User: The target is an LprI-like N-terminal domain protein (lysozyme inhibitor type) from Gammaproteobacteria, possibly just one domain of it: MQANAKNKPMYKTITLCGMQKTMVKKSQCLDIVVENIDRELQTWVNNQTFALEELAIKTGRGSALSLFKRSQSAFIKYREDNCRWQYLAVSAGHTATIVYKKCYIMLAKNRIKELSHIEKE

The starting design is a 91-residue minibinder: DSEEARAFLEYIQNQVESFPKKNQRIFHGIVMIVLRGDDDFDVDAAIDNEPDFSESEKKLLKKLARKVRREVSDDLKKELLEEFRAEIKED

Where does it sit?

Advisor: On a helical face of the target running from Arg39 to Glu54, with Glu119 alongside. The binder meets it with helix 1, the following loop and, above all, helix 4. Every structure and binding verdict here comes from computation, not measurement.

User: Is pairing p.Ser56Val with p.Leu64Arg predicted to be neutral for binding?

Advisor: No, it's very detrimental. In helix 4, Ser56 hydrogen-bonds to the target's Glu40 and lies against Thr43 and Trp44, while Leu64 rests on the target's Phe50. The variant has no reliable pose. Branched valine may fit poorly, or arginine may spoil a nonpolar contact; the two effects can't be separated.

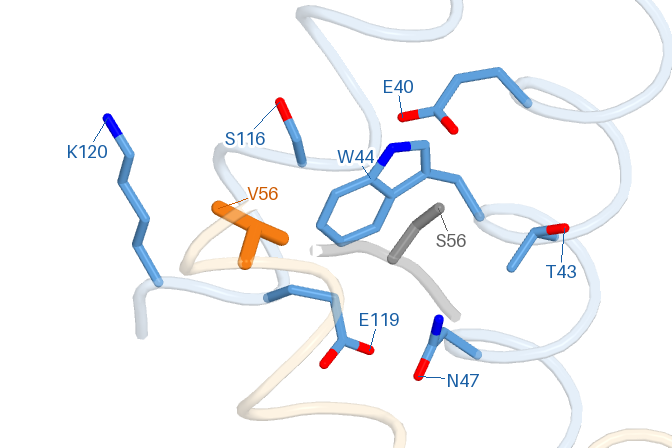
The p.Ser56Val edit, overlaid on the earlier pose near Glu40, Thr43, Trp44 and Asn47, with the old side chain gray, the new one orange and target residues blue. Dashes in these pictures mark polar contacts in a single prediction; the text goes by what most predictions agree on, which may be fewer bonds.

User: For predicted binding, is the p.Glu79Val variant an upgrade or a downgrade?

Advisor: Neither; a sideways move. Position 79, in helix 5, makes no lasting target contact with either side chain. The starting sequence remains the working design.

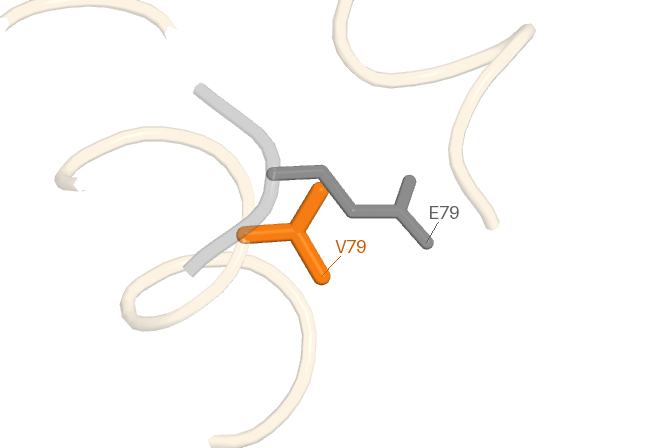
The p.Glu79Val edit, with no target residue near enough to draw.

User: True or false: p.Ser18Pro makes the binder weaker in the model.

Advisor: False, it's predicted to become stronger. This loop residue leans on the target's Gln42 both before and after, so contacts don't explain the gain. Proline restricts the backbone and may steady the loop. It joins the working design.

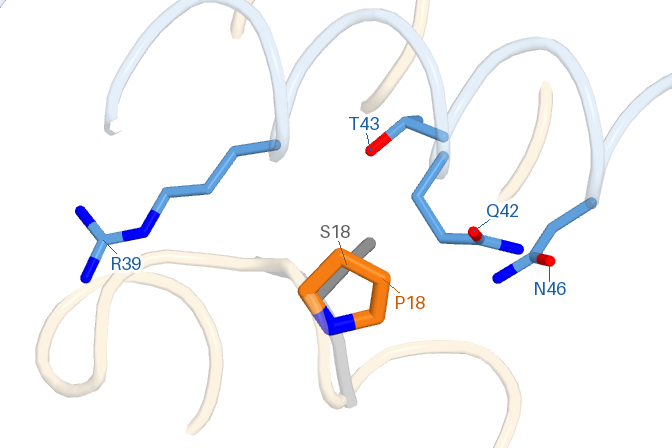
The p.Ser18Pro edit beside the target's Arg39, Gln42, Thr43 and Asn46.

User: Is p.Lys63Ile neutral as far as predicted binding goes?

Advisor: No, it's severely detrimental. From helix 4, Lys63 hydrogen-bonds to the target's Asn47, lies against Phe50 and forms a salt bridge with Glu119. Isoleucine has neither the reach nor the charged tip to do all that, which may be why no dependable pose emerges.

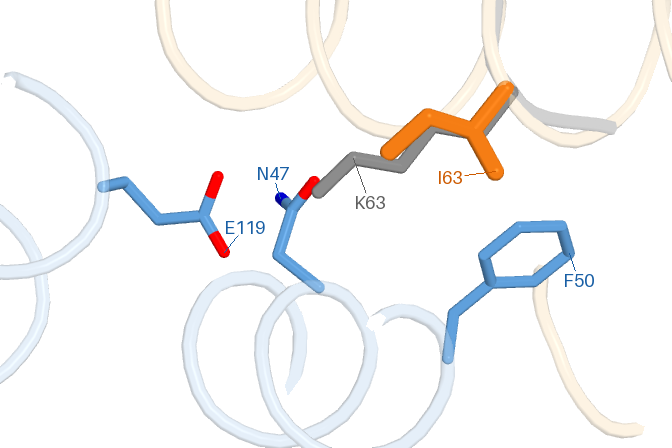
The p.Lys63Ile edit, overlaid on the earlier pose near the target's Asn47, Phe50 and Glu119.

User: Do p.Tyr11Ser and p.Lys63Trp together make an upgrade or a downgrade?

Advisor: A large predicted downgrade, with the binder's placement uncertain. Tyr11, in helix 1, hydrogen-bonds to the target's Glu53, which serine is probably too short to reach. Tryptophan adds bulk at 63 and cannot form lysine's salt bridge. Either edit could be responsible.

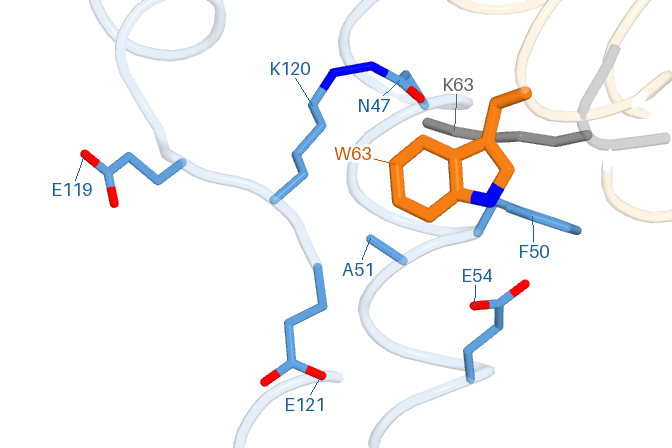
The p.Lys63Trp edit among target residues including Asn47, Phe50, Glu54 and Glu119.

User: True or false: p.Tyr11Phe plus p.Ser56Pro weakens predicted binding.

Advisor: False, it strengthens it. Phe11 gives up the hydrogen bond to the target's Glu53 and settles against Phe50, as does the binder's Leu60. Pro56 drops the bond to Glu40 but keeps the packing on Thr43 and Trp44 and the backbone hydrogen bond to Asn47. Lys63 loses its bond to Asn47's backbone. Better nonpolar packing may outweigh these polar losses, though neither edit can take sole credit. Both enter the working design.

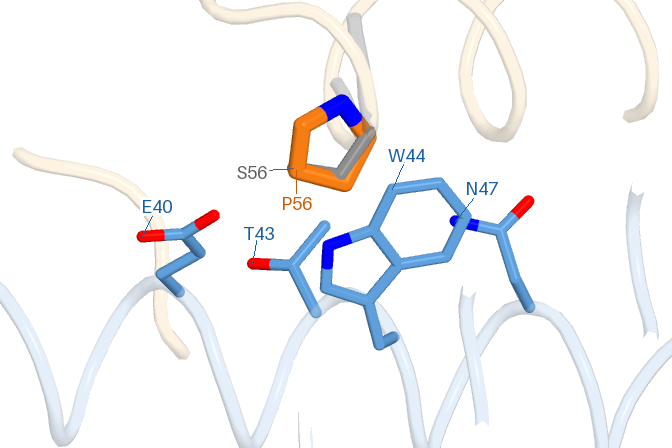
The p.Ser56Pro edit beside the target's Glu40, Thr43, Trp44 and Asn47.

User: Does the model treat p.Pro20Tyr as neutral?

Advisor: No, as highly detrimental. The loop's Pro20 sits against the target's Arg39, whereas the tyrosine variant can't be placed with confidence. The large ring may not fit there.

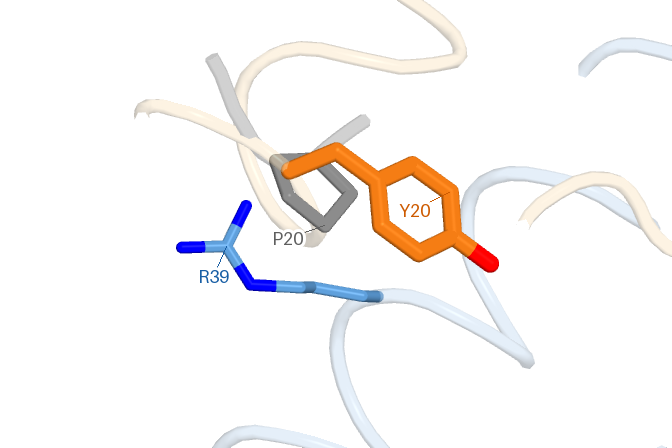
The p.Pro20Tyr edit, overlaid on the earlier pose by the target's Arg39.

User: And p.Pro20Thr: upgrade or downgrade?

Advisor: A predicted upgrade. Threonine touches the target's Arg39 just as proline does, so the contacts leave the gain unexplained. It is compact, and may let the loop settle more comfortably. The working design takes Thr20.

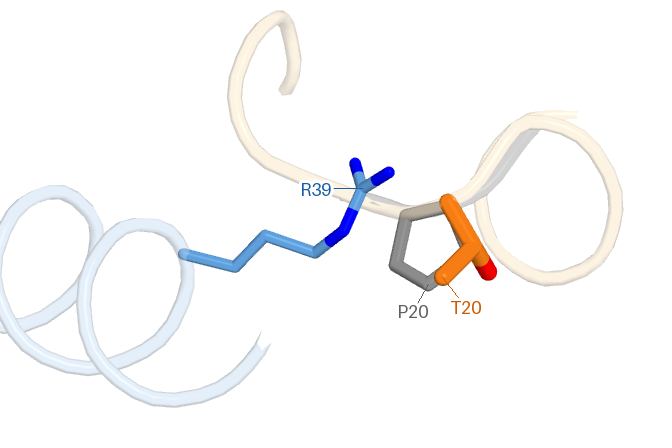
The p.Pro20Thr edit next to the target's Arg39.

User: True or false: p.Lys59Ile is expected to weaken binding.

Advisor: True, and greatly. Lys59, in helix 4, lies against the target's Trp44. Isoleucine keeps that contact and also touches Asn47 and Glu119, but the backbone hydrogen bonds that the binder's Pro18 and Phe19 make to Arg39 in the working design disappear. The branched side chain may shift the binder, gaining local contacts at the loop's expense.

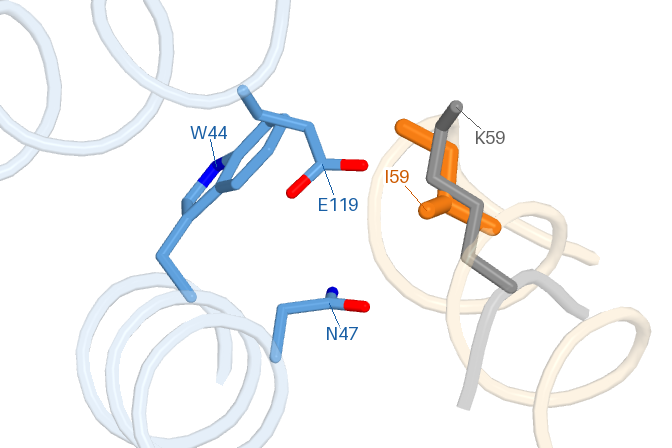
The p.Lys59Ile edit beside the target's Trp44, Asn47 and Glu119.

User: Is p.Glu90Lys a neutral change for predicted binding?

Advisor: Yes, neutral. This end of helix 5 has no consistent contact with the target under either charge. The working design keeps Glu90.

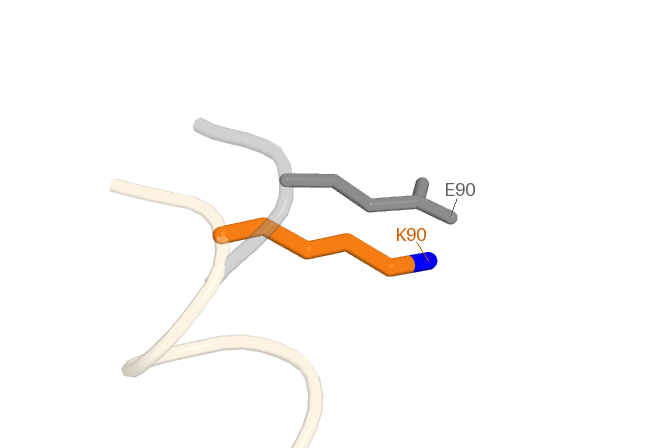
The p.Glu90Lys edit, with no target residue close enough to show.

User: Is the p.Asp52Leu variant an upgrade or a downgrade?

Advisor: A steep downgrade in predicted binding. Neither side chain at this loop position holds a target contact, yet the binder's Pro18 and Phe19 lose their backbone bonds to the target's Arg39, Thr20 comes away from it, and Lys21 brings a like charge close to it. The effect looks indirect; perhaps aspartate supports the binder's local shape.

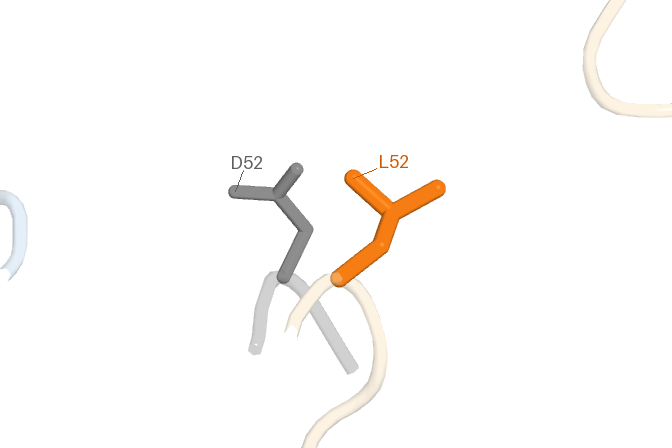
The p.Asp52Leu edit, with no target residue in drawing range.

User: True or false: p.Thr20Trp with p.Glu57Leu gives a weaker binder.

Advisor: True, it's predicted to be far weaker, with no trustworthy pose. Thr20 rests on the target's Arg39, while Glu57, in helix 4, only grazes Thr43. Trouble with a large ring at 20 would match the tyrosine result, but Leu57 may contribute too.

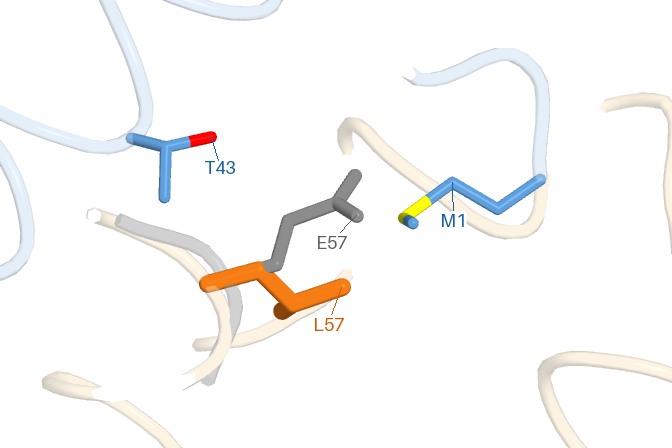
The p.Glu57Leu edit near the target's Met1 and Thr43.

User: Is p.Phe19Glu predicted to be neutral?

Advisor: No, it's very detrimental. The loop's Phe19 packs against the target's Thr43, and its backbone bonds to Arg39. With glutamate, no convincing pose remains. Replacing a nonpolar ring with a charge probably costs that packing and may unsettle the loop.

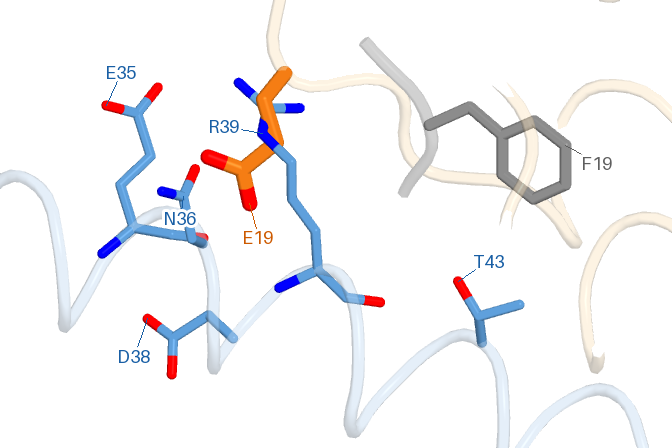
The p.Phe19Glu edit, overlaid on the earlier pose near the target's Glu35, Asp38, Arg39 and Thr43.

User: Upgrade or downgrade for p.Lys63Met?

Advisor: A major predicted downgrade. Methionine still lies against the target's Asn47 and Phe50, but the hydrogen bond to Asn47 and the salt bridge with Glu119 are gone. Since methionine roughly mimics lysine's shape, the charged tip seems to be what matters, consistent with the isoleucine and tryptophan variants.

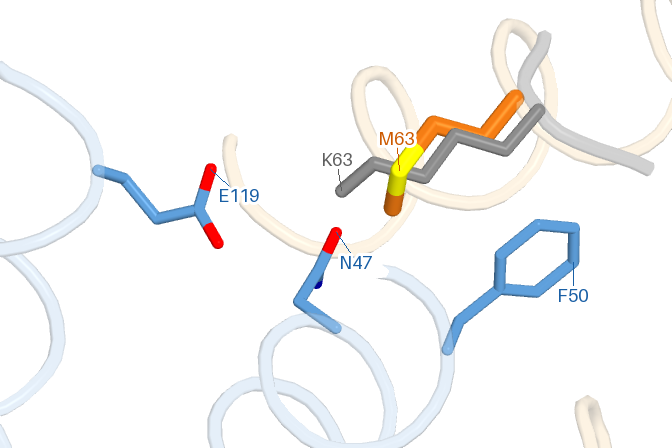
The p.Lys63Met edit beside the target's Asn47, Phe50 and Glu119.

User: True or false: p.Pro56Tyr weakens binding in the model.

Advisor: True, drastically. Pro56 nestles against the target's Thr43 and Trp44, its backbone bonded to Asn47, while the tyrosine variant has no settled placement. A spot that accepts serine and proline probably lacks room for an aromatic ring.

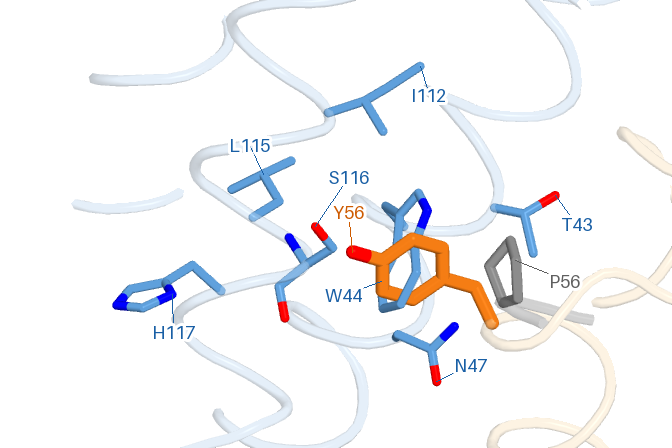
The p.Pro56Tyr edit, overlaid on the earlier pose among target residues including Thr43, Trp44, Asn47 and Leu115.

User: Is p.Arg70Tyr neutral for predicted binding?

Advisor: No, it's detrimental, though not drastically. Arg70, in helix 4, forms a salt bridge with the target's Glu54; tyrosine holds no target contact. The binder's Lys63 regains its bond to Asn47's backbone, apparently too little to offset the lost charge pair.

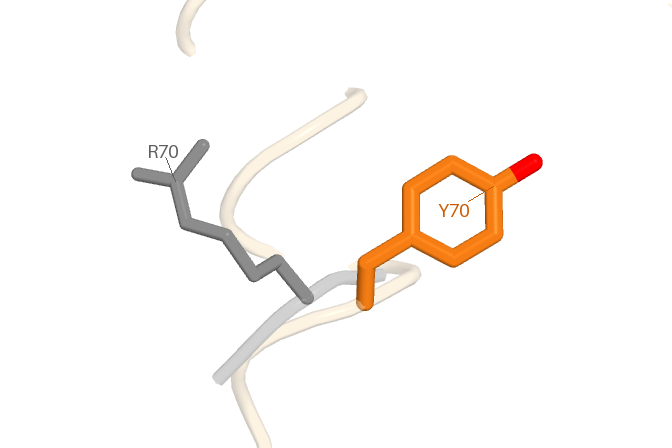
The p.Arg70Tyr edit, with the old binder overlaid on the new pose and no target residue near enough to draw.

User: Is p.Phe11Tyr with p.Arg36Lys an upgrade or a downgrade?

Advisor: Neither; the prediction barely moves. Tyr11 only brushes the target's Phe50 and Glu53, where Phe11 packs against Phe50. Position 36, in helix 2, stays clear of the interface. Either ring seems acceptable at 11, hinting that Pro56 matters more in the earlier paired gain, though no variant isolates it. The working design is unchanged.

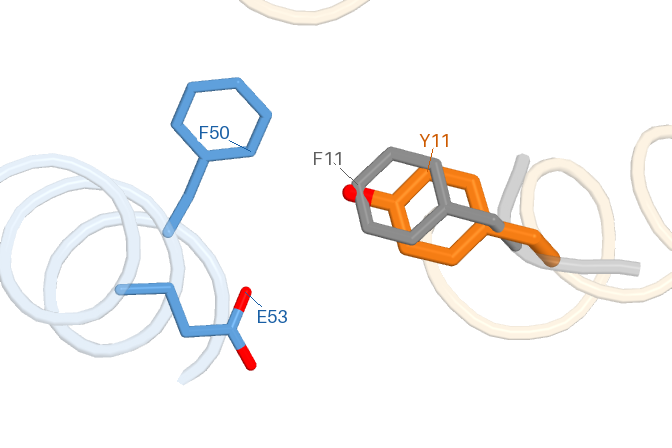
The p.Phe11Tyr edit near the target's Phe50 and Glu53.

User: Which design comes out best overall?

Advisor: The one carrying p.Tyr11Phe, p.Ser18Pro, p.Pro20Thr and p.Ser56Pro: DSEEARAFLEFIQNQVEPFTKKNQRIFHGIVMIVLRGDDDFDVDAAIDNEPDFSEPEKKLLKKLARKVRREVSDDLKKELLEEFRAEIKED

Its predicted binding is far better than the starting design's, and its interface is modelled with confidence.

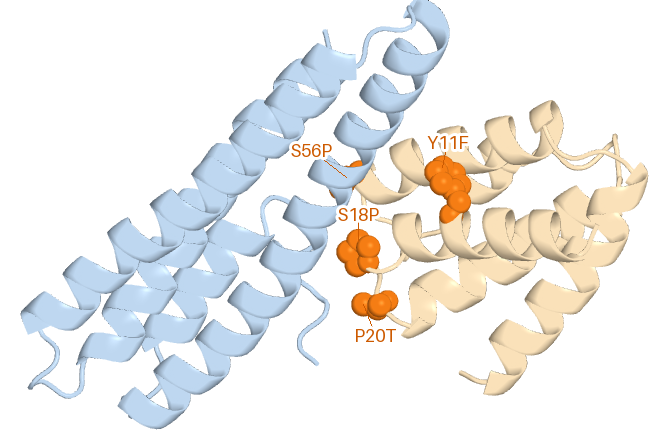
The final complex, target pale blue and binder pale orange, with side chains that differ from the start as orange spheres.

User: So what does this target want from a binder?

Advisor: The predictions favor nonpolar packing around the target's Phe50, supplied by the binder's Phe11, Leu60 and Leu64, with positive charges alongside. Lys63 stands out, reaching the target's Asn47 and Glu119, while Lys67 and Arg70 pair with Glu54. Against the target's Thr43 and Trp44, they favor a compact residue such as Pro56, with Lys59 also lying on Trp44.

In the loop, they favor Pro18, Phe19 and a small residue such as Thr20, an arrangement that offers backbone hydrogen bonds to the target's Arg39. The binder's Asp52 is worth keeping despite having no steady contact, whereas the edits tried in helix 5 make little difference.

They disfavor large rings at binder positions 20 and 56, glutamate at 19, isoleucine at 59, leucine at 52, and giving up the positive charge at 63 or 70.